Changing a minibinder against a Micrurus AMP-binding enzyme domain

Our target is the AMP-binding enzyme C-terminal domain-containing protein from Micrurus, or possibly one domain of it.

Target sequence: MDLFMFQNKHEAVAESAVIGYPHKIKGEGAYAFIVLKKGFKLSQENLASELQSLVSKEIAKYAAPDHVQVARHLPKTRSGKIMRRVLKNIVENKADELGDLTTLDDHDTVKEIIEGHKKLLQKDQSQ

Starting binder sequence: MSSEEELRRIIEEVKKRLRYILDQGPKSGDREEFRRFREDALTFVINAFVAAKAIEAREKKKKQ

The two are predicted to dock like this:
Amino acid sequence: MDLFMFQNKHEAVAESAVIGYPHKIKGEGAYAFIVLKKGFKLSQENLASELQSLVSKEIAKYAAPDHVQVARHLPKTRSGKIMRRVLKNIVENKADELGDLTTLDDHDTVKEIIEGHKKLLQKDQSQ
Amino acid sequence: MSSEEELRRIIEEVKKRLRYILDQGPKSGDREEFRRFREDALTFVINAFVAAKAIEAREKKKKQ
Repeated sequence: MDLFMFQNKHEAVAESAVIGYPHKIKGEGAYAFIVLKKGFKLSQENLASELQSLVSKEIAKYAAPDHVQVARHLPKTRSGKIMRRVLKNIVENKADELGDLTTLDDHDTVKEIIEGHKKLLQKDQSQ
Repeated sequence: MSSEEELRRIIEEVKKRLRYILDQGPKSGDREEFRRFREDALTFVINAFVAAKAIEAREKKKKQ
């Protein structure tokens, strides 16, 4: 999808990924991961709230991501492709099924993403 | 053109594209193909939003 020329002009995003997953209630959920460029730091909670509000109001509620995680890195293959399967398993709470797909080089990245995911879920439950 | 007008233009372009993709997306019952299509569209939305936030922050600094 390179028809949108704007996507290559942002100065704050090093990379991002949106993971769609089956959702019992909504049918289809969306989970966004954002990696900010060096020297740029945003509150994950504020960014998530603003993004969700903007997309819901201006586009549609179904388009807004259910969760937004700001990560330092995303897990990548040796060729540099984002390992979307790893992210999807984390989003679907199947982190125990990652062992064979995780390399030692990416271990800390995956662990950080899993911990970030758990924190987001704990915040939702405490409400 | 102001940064607010540019942000508005970006939002409208993203909204039109997302609506088109969801209306004209894969007709098959292949959930994985449809899910990937939506993932790409939402990735574009997020990138555009973060770019708009960067523009907004830069404009605030200039006025202060």

Every structure here is predicted, and every effect on binding is judged from those models rather than measured.

We begin with S28K, in a binder loop where the serine makes no lasting contact with the target. Against the starting design, which is our template, the S28K variant is predicted to tie on affinity. The lysine finds no partner either, so its charge probably has nothing to act on.

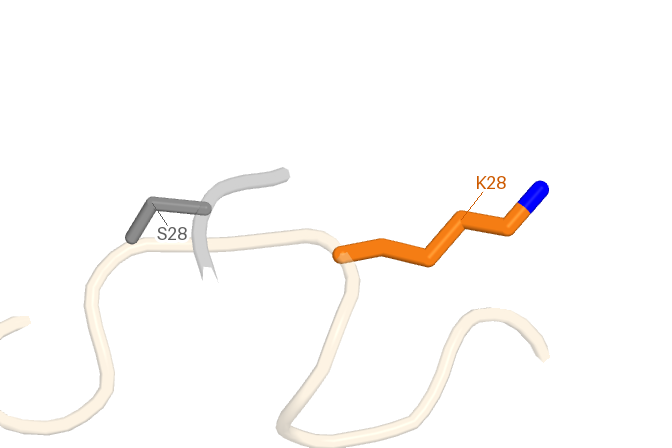
S28K with the old binder laid onto the new pose, the old side chain gray and the new one orange; target residues, blue in these close-ups, are too distant to appear. The close-ups each come from a single predicted structure, whose polar contacts are dashed; a bond that most other predictions lack is treated as absent in the text.

Next is R35K, on the binder's second helix. The arginine rests against target G20 and E28, forms a salt bridge with E28, and lies near the like-charged K88. When R35K is introduced into the template, predicted binding holds steady. The lysine only brushes E28. Perhaps losing the salt bridge and escaping the repulsion cancel out.

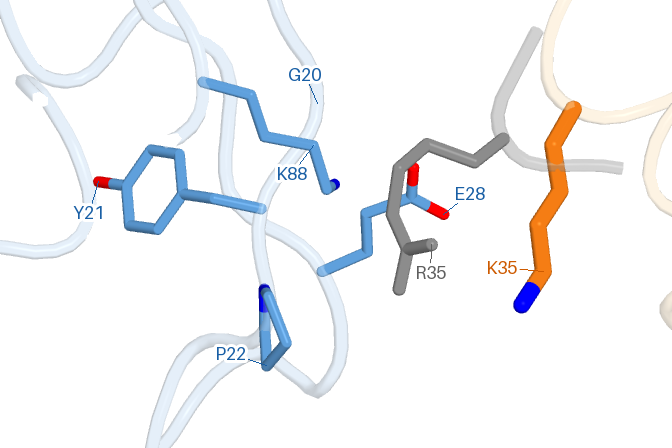
R35K with target G20, Y21, P22, E28 and K88.

Binder R36 sits close to another positive charge, target R84. After R36Q, the binder is expected to bind as before. The neutral glutamine just grazes R84, so the repulsion it removes was probably mild.

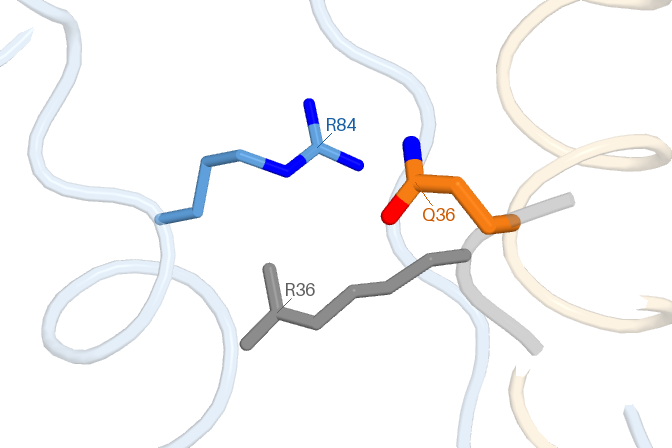
R36Q beside target R84.

On the first helix we make the change E13M, where the glutamate has no regular target partner. Predicted binding is unchanged. The methionine reaches target L3, but this hydrophobic contact seems too peripheral to matter.

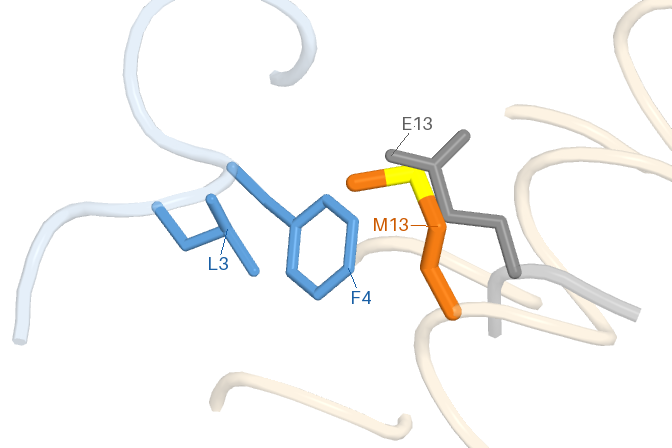
E13M with target L3 and F4.

Now take E39I. Binder E39 lies along the target strand at V18, I19 and G20, hydrogen bonds to the G20 backbone and forms a salt bridge with R84. Against the template, the variant ties on predicted affinity. Isoleucine keeps only the V18 contact. Polar groups pay a price for leaving water, which may be why those bonds bring little net benefit.

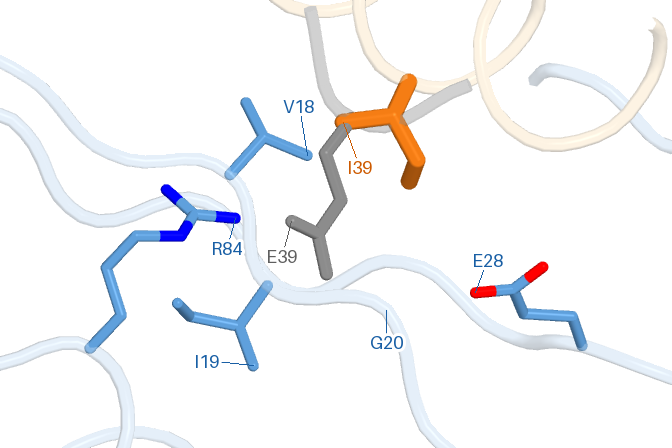
E39I with target V18, I19, G20, E28 and R84.

Binder R8, early in the first helix, has no stable contact with the target. When R8P is introduced, modelled binding stays level. The proline makes no contact either, while binder I55 gains one with target E11 and binder R38 loses its hydrogen bond to the target's Y62 backbone. Proline usually disrupts helices, so a tie need not mean the fold is equally stable.

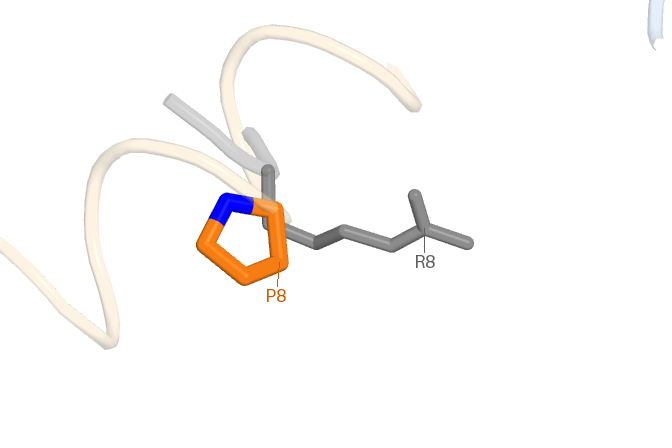
R8P with the old binder laid onto the new pose and no target residue near enough to draw.

Binder V45 only skims target V55 and I59. After V45F, the binder is predicted to bind as before. The ring settles against target L51, L54 and V55, a good hydrophobic match. But binder I11 and K15 lose interactions with target E58, while binder R19 gains one, so the extra bulk may just trade contacts.

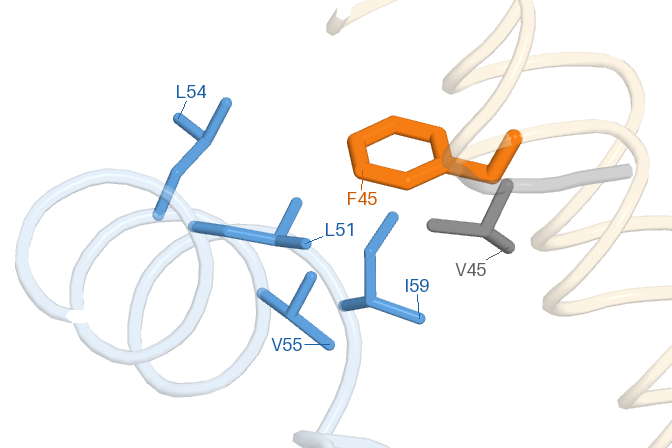
V45F with target L51, L54, V55 and I59.

The change L42N replaces a binder leucine that nestles against target V18 and A63. The predicted outcome is a decline in binding. The model cannot place this variant reliably, so we have no new contacts to read. A plausible explanation is that a polar amide is a poor substitute for leucine on this nonpolar patch.

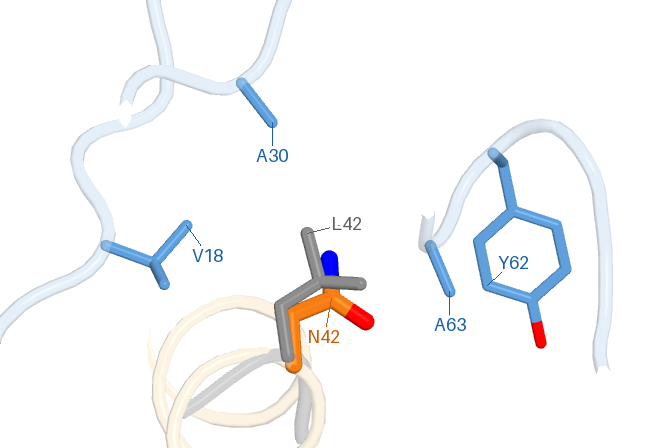
L42N with target V18, A30, Y62 and A63.

Back on the first helix, L18Y replaces a leucine touching target I59. Against the template, the variant wins on predicted affinity by a large margin, and it becomes the new template. Curiously, the tyrosine has no consistent target contact. Instead, binder L22 meets target I59 and makes a backbone hydrogen bond to Y62, and binder P26 also leans on Y62. Binder R35 loses its salt bridge. The ring may act indirectly, by changing how the end of this helix sits.

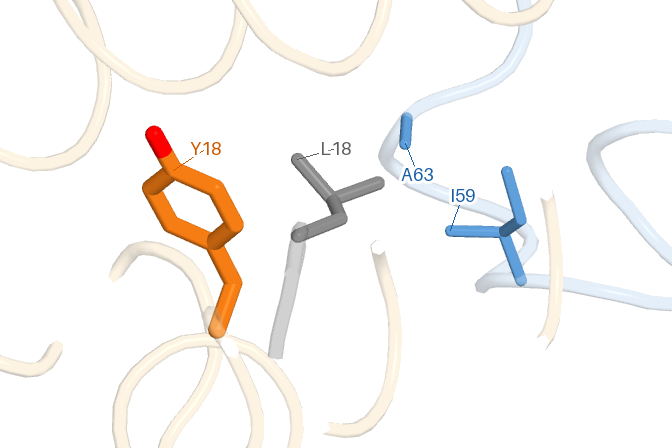
L18Y with target I59 and A63.

In this template, binder A48 has no persistent contact with the target. When A48T is introduced, predicted binding improves, and we carry the change forward. The threonine has no steady partner either. Binder V50 gains target L51, while binder I46 loses target I34 and binder R8 loses a salt bridge to target E58. These exchanges do not clearly explain the gain.

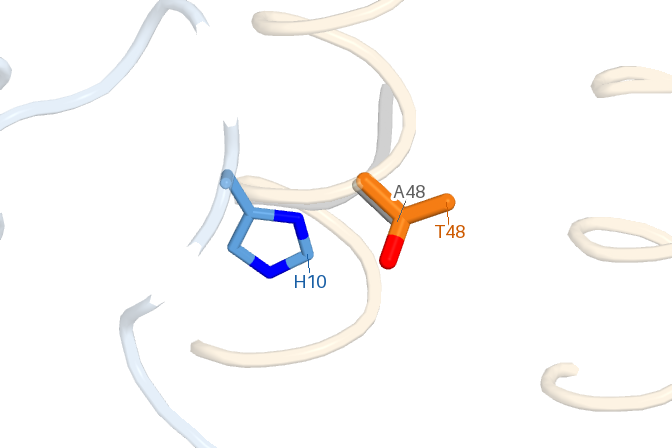
A48T beside target H10.

Now we try R17K/F34P/F44M/T48A. Of the old residues, only binder F34 holds regular contacts, with target E28 and Y62. After these changes, the binder is predicted to bind more loosely. K17 and P34 have no lasting partners, M44 reaches target L3, and A48 grazes target H10. Putting proline in a helix, removing its aromatic contact and undoing the helpful threonine are all suspects, but we cannot separate them.

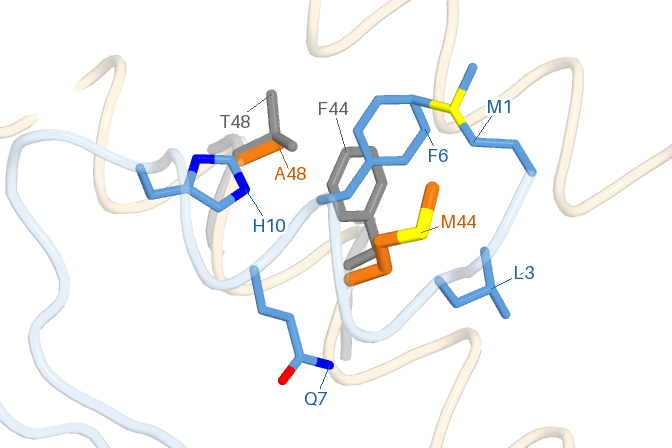
F44M and T48A with target M1, L3, F6, Q7 and H10.

We make the change K15L, removing a lysine that hydrogen bonds to the backbone of target E58. The prediction is no change in binding. The binder shifts, the leucine lies against target L54, E58 and I59, and binder Y18 reaches target I59 and A63. Binder L7, I11 and I21 lose contacts, which may offset the new packing. The template keeps its lysine.

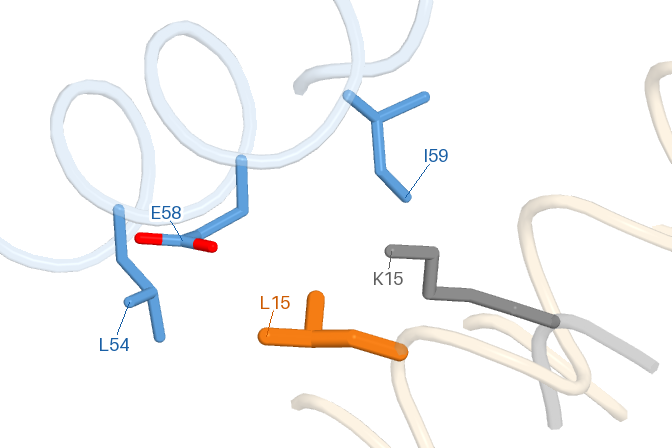
K15L with the old binder laid onto the new pose, showing target L54, E58 and I59.

Consider R17V, where the arginine has no steady hold on the target. Against the template, the variant is predicted to lose on affinity. The valine lightly brushes target M1 and L3, and the binder moves. Its V14 and Y18 gain target I59, but L22 loses both I59 and its backbone bond to Y62. Valine is a poorer helix former than arginine, which might unsettle this stretch.

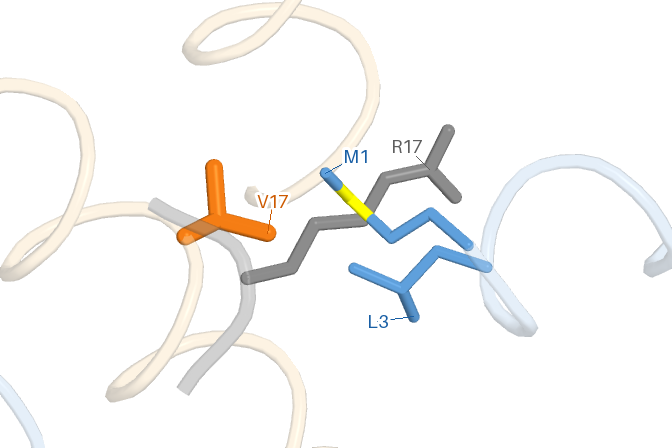
R17V with the old binder laid onto the new pose, showing target M1 and L3.

Binder E6 likewise has no regular target partner. When E6A is introduced, computed binding holds steady. The alanine stays out of contact, and new contacts elsewhere, with target L3 and F4, apparently add little.

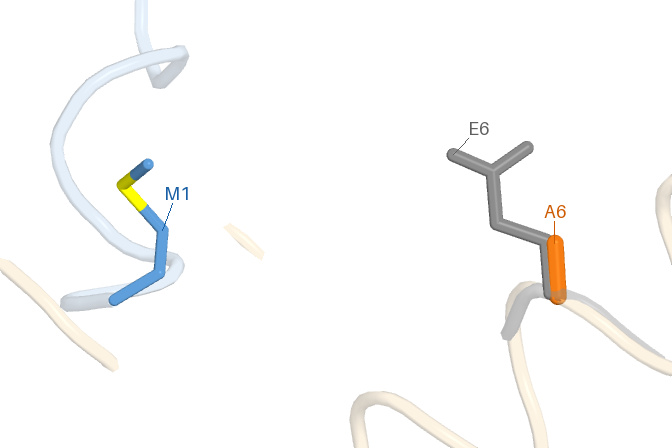
E6A near target M1.

Binder L22 rests on target I59, with its backbone hydrogen bonded to target Y62. After L22R, the binder is expected to bind much more loosely. The arginine finds no stable partner, the binder shifts, and its I21 and P26 also let go of Y62. A charged side chain probably cannot take over the leucine's hydrophobic seat, and the end of the helix loses its grip.

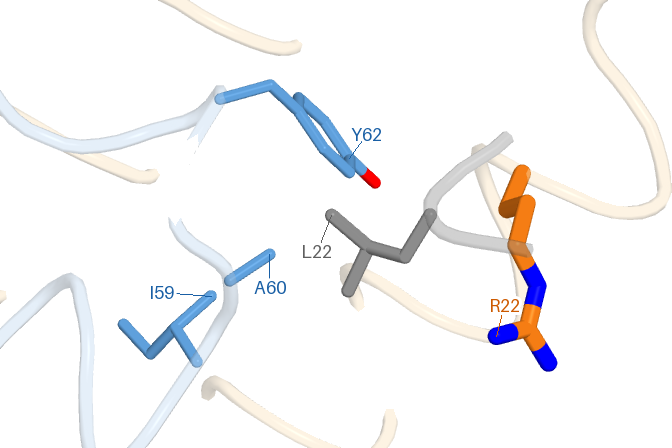
L22R with target I59, A60 and Y62.

The change R9M replaces an arginine with no lasting target contact. Predicted binding is about the same. The methionine only grazes target M1, probably too lightly to help.

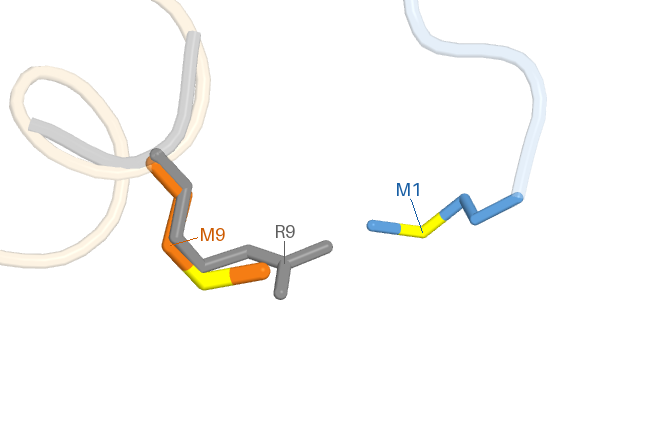
R9M beside target M1.

Next comes K15Q/R31L/F37H/N47L. In the template, K15 bonds to the backbone of target E58, R31 skims target E28, F37 lies against target I59 and A63, and N47 hydrogen bonds to target S16. Against the template, this variant loses heavily on predicted affinity. The binder shifts, and Q15 keeps the backbone bond, but L31 and H37 have no steady partners. L47 touches target Q7, H10, V13 and S16 without the hydrogen bond, and binder L22 leaves target I59. Losing the phenylalanine's packing or the asparagine's bond could be responsible, though neither is tested alone.

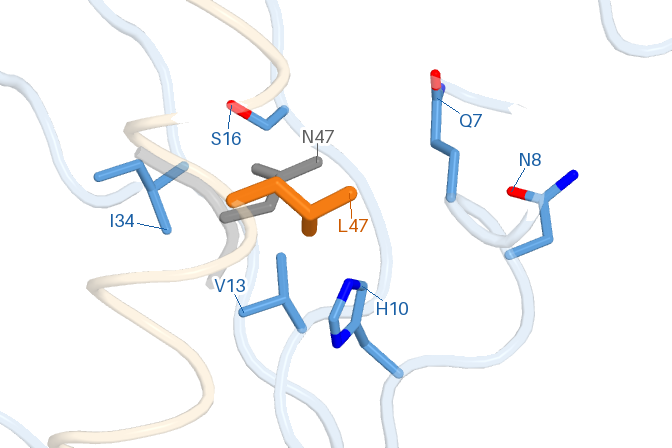
N47L with target Q7, N8, H10, V13, S16 and I34.

Then we have K15L/T43N/F49Y/A51R. Binder K15 has its bond to the target's E58 backbone, and T43 brushes target S16 and V18. Binder F49 sits among target L47, E50, L51 and L54, while A51 skims target A12 and V13. When these changes are introduced, predicted binding improves, and the variant becomes the template.

The binder shifts here too. Its L15 meets target L54 and E58, and its Y18 reaches I59 and A63. N43 hydrogen bonds to target S16, and Y49 keeps the ring's contacts while adding a hydrogen bond to target E50. R51 stretches along target F6 and Q7, bonding to Q7 and to the backbone at Q7 and H10. Since K15L alone was a tie, the new polar bonds are an attractive explanation, but no single change can take the credit.

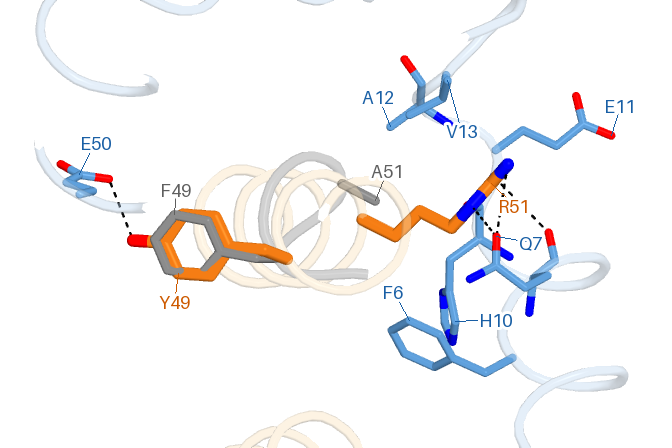
F49Y and A51R with target F6, Q7, H10, E11, A12, V13 and E50.

We return to R35K in this new setting, where the arginine again touches target G20, pairs with E28 and sits near K88. After R35K, the binder is expected to bind as before. The lysine touches E28 without a salt bridge, and binder N43 gains target A17. As earlier, that bridge seems dispensable. The template keeps its arginine.

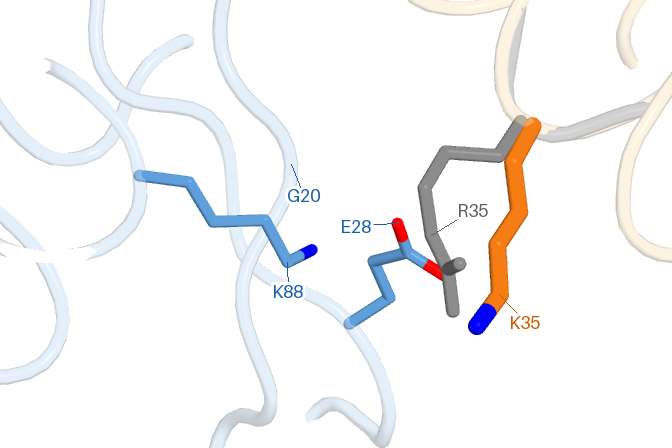
R35K with target G20, E28 and K88.

The best design therefore carries K15L/L18Y/T43N/A48T/F49Y/A51R. It is predicted to bind far better than the start, and its interface is modelled with confidence.

Final binder sequence: MSSEEELRRIIEEVLKRYRYILDQGPKSGDREEFRRFREDALNFVINTYVRAKAIEAREKKKKQ

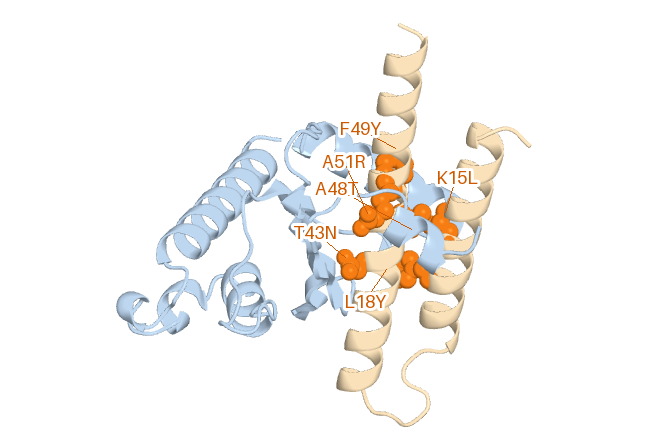
The final complex, with the target pale blue, the binder pale orange and the side chains that differ from the start as orange spheres.

So what does this target want? The predictions favor hydrophobic cover around its I59, Y62 and A63, with tyrosine at binder position 18 and leucine at 22. In the final model that tyrosine touches I59 and A63 and bonds to the A63 backbone. Along the second helix, they favor leucine at 42 against target V18, with I46, V50 and an aromatic ring at 49 covering the patch around target L47, L51 and L54.

Beside that packing, the favored design places polar side chains where they have partners. Binder N43 and N47 bond to target S16, Y49 to E50, and R51 to Q7 and the nearby backbone. Threonine at 48 helps on its own, and in the final model it touches target F6 and bonds to Q7. The evidence for positions 43, 49 and 51 comes only as a group.

The predictions argue against asparagine at binder position 42, arginine at 22 and valine at 17, and more tentatively against the combinations that remove F34, F37 or N47. They show little reward for adjusting charges at 35, 36 and 39, or for adding light hydrophobic contacts at the target's N-terminus.